Student: The site on the bacterial protein AcpA mixes exposed hydrocarbon side chains with acidic and basic ones. How can a minibinder cover the greasy part while accommodating the charges?

Target: MEGDDILAQLTRIVAGILDADSLELREETVARDVPGWDSLSNVQILLAIEKHFRVRFTTREIRGLENVGAICALLRARREGQAR

Starting binder: SYLEIDGNILRAYVEEPSEVNLGEIVTAFFEFDLDTGELRVEYTLRGEHHTAHENVPIYAEFLARMVEEGETPEEVLEVLGPMARALAQRLARQ

Here is the predicted structure of the unmutated complex.
Amino acid sequence: MEGDDILAQLTRIVAGILDADSLELREETVARDVPGWDSLSNVQILLAIEKHFRVRFTTREIRGLENVGAICALLRARREGQAR
Amino acid sequence: SYLEIDGNILRAYVEEPSEVNLGEIVTAFFEFDLDTGELRVEYTLRGEHHTAHENVPIYAEFLARMVEEGETPEEVLEVLGPMARALAQRLARQ
């Protein structure tokens, strides 16, 4: 845990997939406001997030995600539930 | 709209419920080999039939996972439909 929070890690993942030079994600950011984040890249982004954080999303969870903050909240809940 | 799975082949028919502006895809048929990632899309744009072939194993893998997890055909189509529309629109531009 090298001092990065979830939002910073999401930003790097999304920027890498979208090939964005200076992307800044906020919790209120919605995908439609991010250039290149469409239905196709959304799958790539979600799979990369799953791989990075070692979590798994269902269709039901995906449909409930309104913004980046919702992704962060889901990841935080999964991290707390995975305390070994 | 409907979805069928026969072995490793996913077949889906996606229908837009309303008429839209020039250039919008009205219907699309998908034949997806979930094992190889090969996708065939047939769509109608302004009355003209089009066929496209793509190799998209990342999307095949994701869809196969949804099916394996027991997602309903309706739930799979809710994810596939927007993906299919975006793909068809990208193909129709060039």

Tutor: The starting design lays two helices across it. Binder I58, Y59, F62 and M83 cover the patch around target L40, V43 and L47, while binder R65, E75 and R90 pair with target E50, R63 and D38. Every structure and binding effect here is computed, not measured. Each design alters the baseline, the best binder so far.

Student: Binder E71, in a loop, grazes target T59 and R60, and P82, in the second helix, grazes target S39. Is E71K with P82A predicted to strengthen or weaken binding?

Tutor: To weaken it greatly, with no reliable pose emerging. Lysine may repel target R60, but either replacement could be responsible.

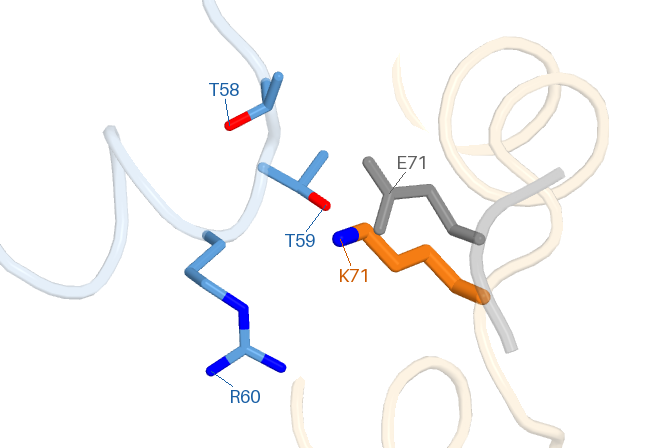
E71K beside target T58, T59 and R60, with the old side chain gray, the new one orange and target residues blue. Only one of the repeated predictions is pictured each time, with dashes for its possible hydrogen bonds; the text follows the consensus of the predictions, so the two can differ.

Student: Binder H53 sits in a loop with no lasting target contact. With H53R, would binding get stronger?

Tutor: No, predicted binding stays about the same. Arginine also stays clear of the target, and although contacts appear elsewhere, the baseline stands.

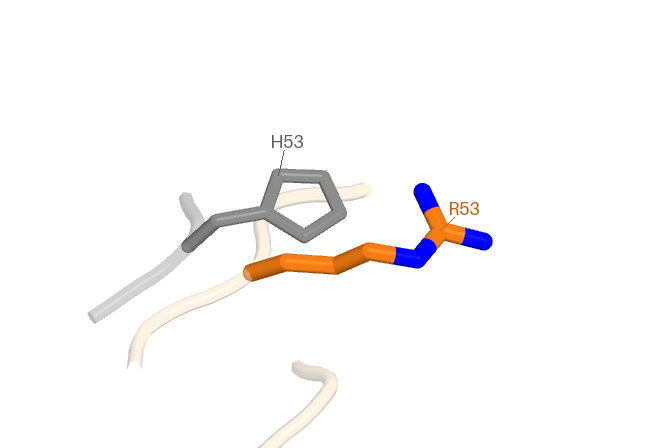
H53R, with no target residue near enough to draw.

Student: In the first helix, binder F62 rests against target V43, L47 and I62. In the second, E75 forms a salt bridge with target R63. Would F62S with E75N beat the baseline?

Tutor: Probably not; it is predicted to fall far short, without a convincing placement. Losing the ring, the charge or both could explain that.

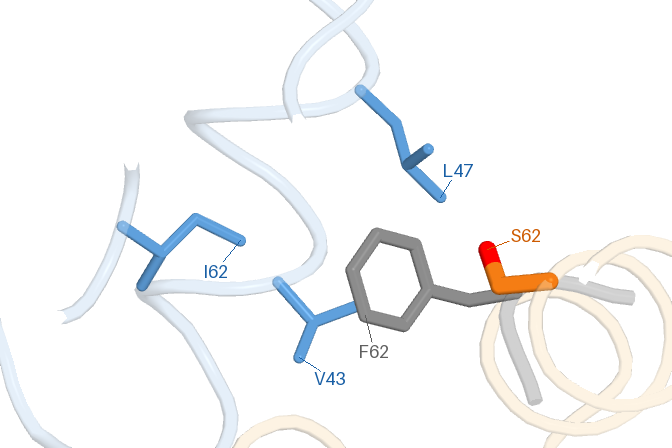
F62S, overlaid on the earlier pose, near target V43, L47 and I62.

Student: What does F62K alone, at that same hydrophobic contact, do to predicted binding?

Tutor: It weakens it sharply, and the pose becomes uncertain. A flexible, charged chain probably substitutes poorly for a ring among hydrocarbons.

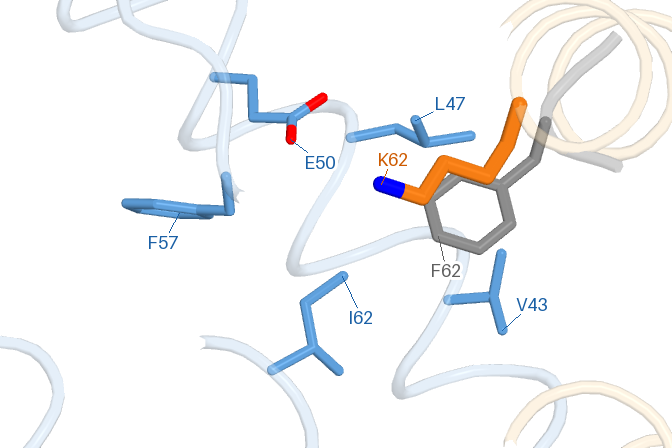
F62K near target V43, L47, E50, F57 and I62.

Student: Binder E71 skims target R60, and E75 pairs with target R63. Would E71R with E75D bind more strongly?

Tutor: No, it is expected to weaken instead, with no trustworthy pose. Adding positive charge near target arginines is a plausible cause, though the shorter acid could contribute.

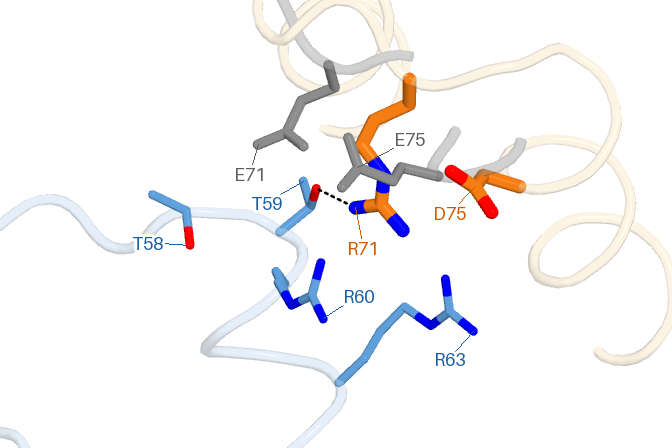
E71R and E75D beside target T58, T59, R60 and R63.

Student: Binder T51 lies on a strand, out of contact, while P82 brushes target S39. Would T51V with P82D outdo the baseline?

Tutor: Most likely, yes; predicted binding improves, and both carry forward. V51 stays out of contact and D82 only brushes target S39. Elsewhere, binder F62 gains target T59, M66 gains target R63, and the G70 backbone hydrogen-bonds to target R60. Valine suits strands and removing proline can relax a helix, so the binder may sit differently, but neither replacement earns sole credit.

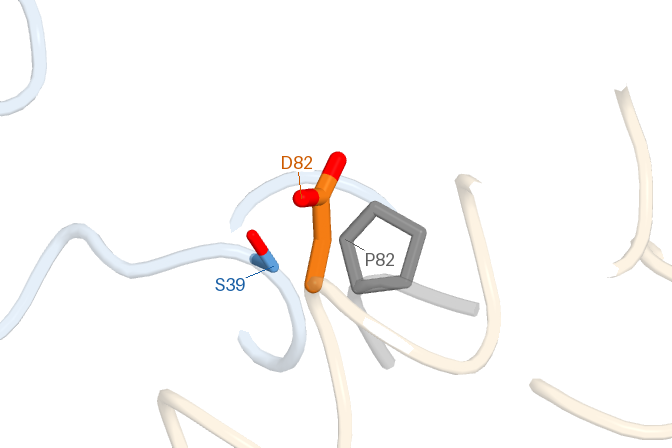
P82D beside target S39.

Student: Binder F62 now lies against target V43, T59 and I62. Is F62Y predicted to strengthen or weaken binding?

Tutor: To strengthen it, so Y62 joins the baseline. Tyrosine keeps the ring and the same partners. Its hydroxyl may suit the patch's polar edge, but no new hydrogen bond accounts for the gain.

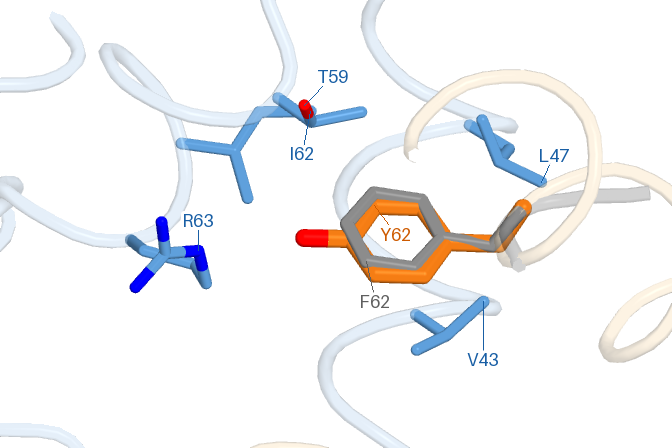
F62Y among target V43, L47, T59, I62 and R63.

Student: Binder R90, in the second helix, pairs with target D38 and leans on target L40. Would R90I tighten binding?

Tutor: No, modelled binding weakens. Isoleucine holds neither partner, and binder G70, V79 and A86 lose contacts too. Arginine's reach and charge both seem useful here.

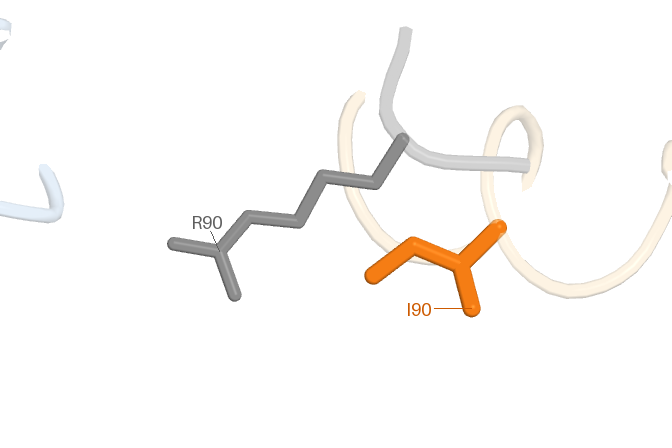
R90I, with the old binder overlaid on the new pose and no target residue near enough to draw.

Student: In the first helix, binder I58 meets target Q44 and L47, while E68 has no steady partner. Would I58R with E68F beat the baseline?

Tutor: Probably not; the prediction falls far short. R58 keeps only target L47, F68 finds no partner, and binder G70, E71 and E75 lose their bonds to target R60. Charge beside a leucine may be costly, as may an exposed ring.

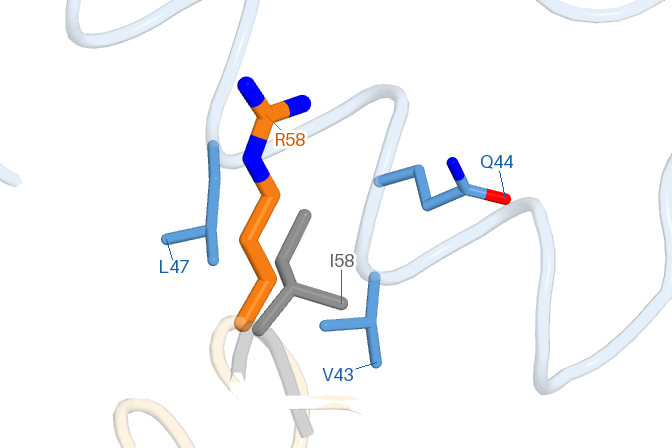
I58R near target V43, Q44 and L47.

Student: Binder A86 nestles against target D38 and L40, which R90 also contacts. Which way does A86P with R90M move predicted binding?

Tutor: It weakens it. P86 retains only target L40, which M90 scarcely reaches. The salt bridge is gone again, and proline may also distort the helix.

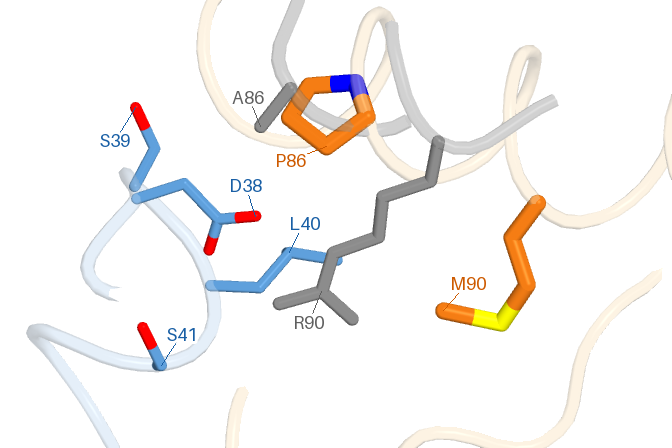
A86P and R90M beside target D38, S39, L40 and S41.

Student: Binder Y62 covers target V43, T59 and I62. With Y62K, would binding get stronger?

Tutor: No, it is predicted to weaken greatly, with no dependable pose. As before, lysine appears unable to stand in for the ring.

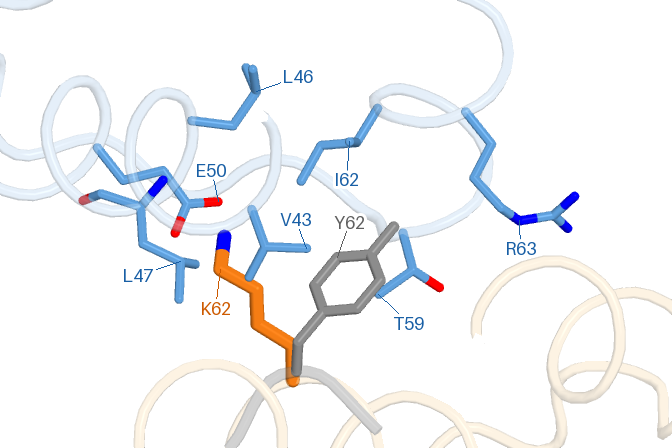
Y62K, overlaid on the earlier pose, near target V43, L47, T59 and I62.

Student: Binder D82 only grazes target S39. Would D82Y surpass the baseline?

Tutor: Probably not; it is expected to fall far short. Tyrosine does press against target S39, but binder V79 loses target R63 and A86 loses target D38. Its bulk may push the helix out of position.

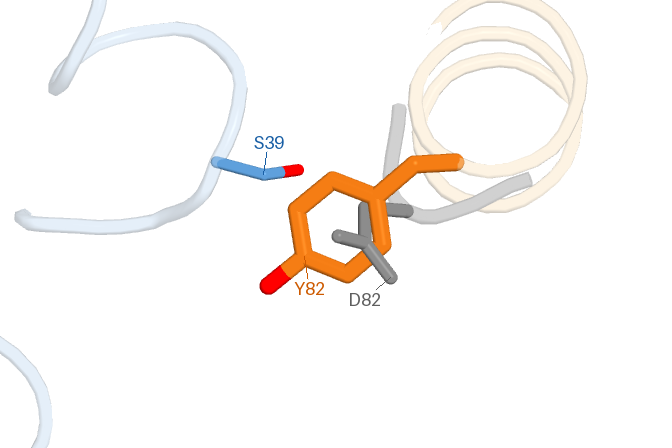
D82Y beside target S39.

Student: Is Y62I, at the ring contacting target V43, T59 and I62, predicted to strengthen or weaken binding?

Tutor: To weaken it greatly, leaving the placement unresolved. Hydrophobicity alone seems insufficient; a short, branched chain probably cannot cover what a flat ring does.

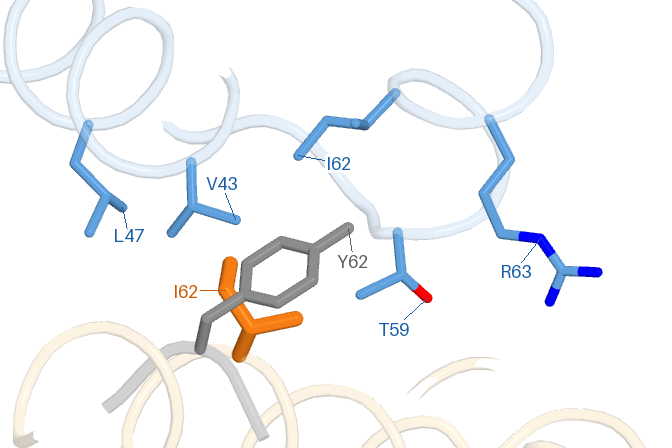
Y62I among target V43, L47, T59, I62 and R63.

Student: Binder L3, on the first strand, makes no persistent target contact. Would L3E bind more tightly?

Tutor: Yes, in the prediction, and it enters the baseline. E3 stays off the target. Binder R65 gains target T59 and L87 gains target L40, while Y59 loses its hydrogen bond to that leucine's backbone. These shifts offer no clear explanation.

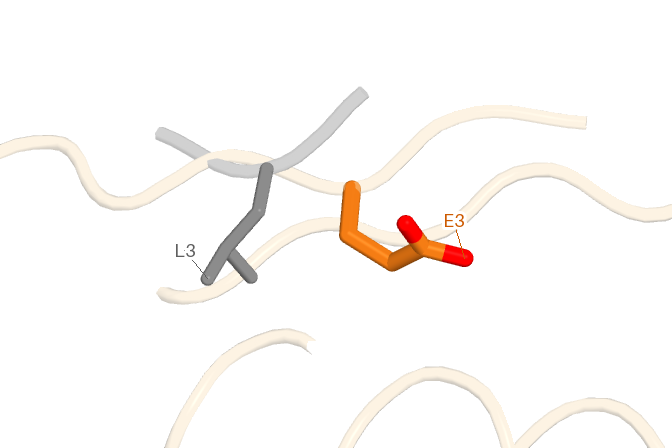
L3E, with the old binder overlaid on the new pose and no target residue near enough to draw.

Student: Binder F29, on a strand, is out of contact, and E75 now pairs with target R60 and R63. Would F29L with E75D beat the baseline?

Tutor: Most likely, yes; predicted binding improves, and both are kept. L29 has no target partner, and D75 lies against target R63 without either salt bridge. Binder F30 gains target L40 and E69 gains target T59 and R60, while I58 loses target L47 and Y59 loses target V43. The binder may be reseated, though the credit cannot be divided.

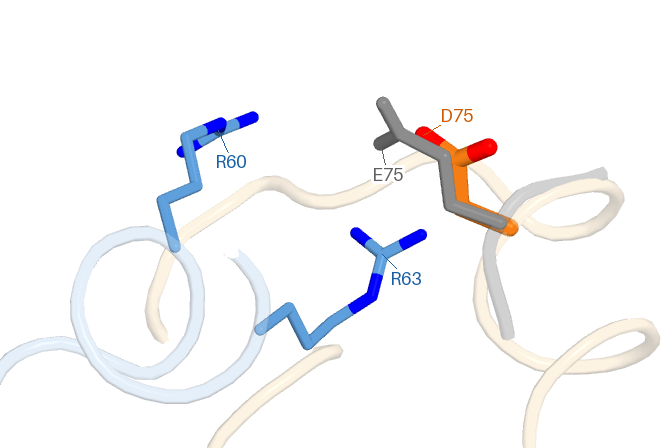
E75D beside target R60 and R63.

Student: Binder M66, in the first helix, touches target T59 and R63, and D82 skims target S39. Is M66Y with D82E predicted to strengthen or weaken binding?

Tutor: To weaken it markedly. Y66 keeps only target T59, and E82 still just skims target S39. Some hydrophobic contacts return, but binder Y62 loses target T59 and F30 loses target L40. A second ring may crowd Y62, although D82E could also matter.

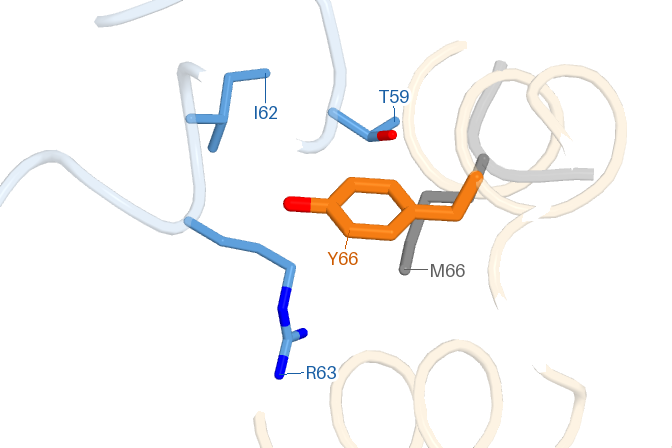
M66Y near target T59, I62 and R63.

Student: If Y62D replaced the ring against target V43, T59 and I62, would binding get stronger?

Tutor: No, computed binding drops steeply, and no credible pose remains. A short carboxylate probably covers little and is costly to bury.

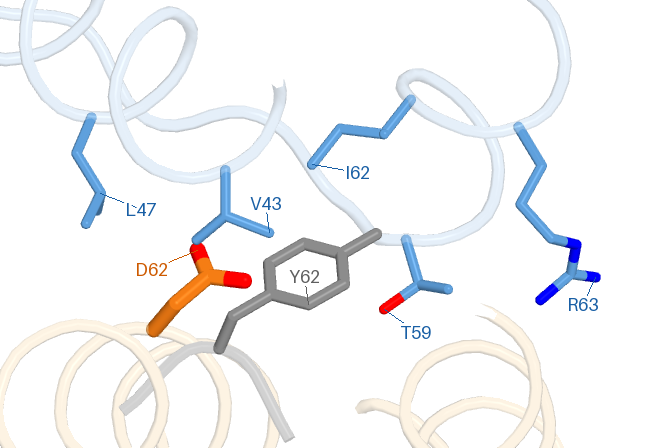
Y62D among target V43, L47, T59, I62 and R63.

Student: Which design comes out best overall?

Tutor: The one carrying L3E, F29L, T51V, F62Y, E75D and P82D. It has a confidently modelled interface and is predicted to bind far better than the start.

Final binder: SYEEIDGNILRAYVEEPSEVNLGEIVTALFEFDLDTGELRVEYTLRGEHHVAHENVPIYAEYLARMVEEGETPEDVLEVLGDMARALAQRLARQ

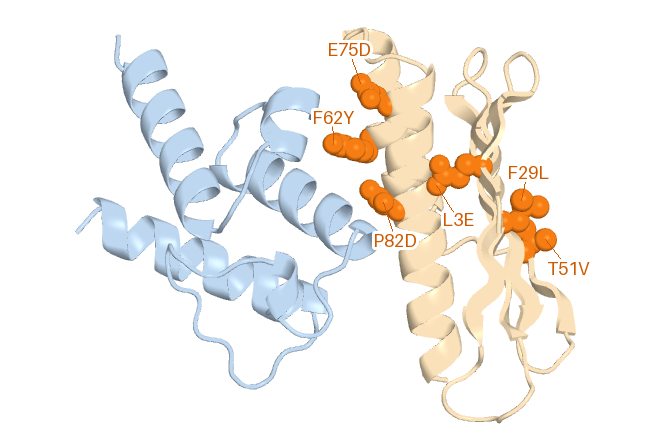
The final complex, with the target pale blue, the binder pale orange and side chains that differ from the start as orange spheres.

Student: What does this target want from a binder?

Tutor: The predictions favor an aromatic ring at binder position 62, preferably tyrosine, over target V43, T59 and I62. Binder F30, Y59, M83 and A86 supply nonpolar surface around target L40. At the edges, long basic side chains meet acids: binder R90 pairs with target D38, and R65 with target E50. Binder E69, E71, D75 and E78 form an acidic face toward target T59, R60 and R63.

They disfavor lysine, aspartate or isoleucine at binder 62, uncharged hydrophobic replacements for R90, and a bulky ring at 82. Positive charge at 58 or 71, tyrosine at 66 and proline at 86 also look unfavorable, but appear only alongside other replacements.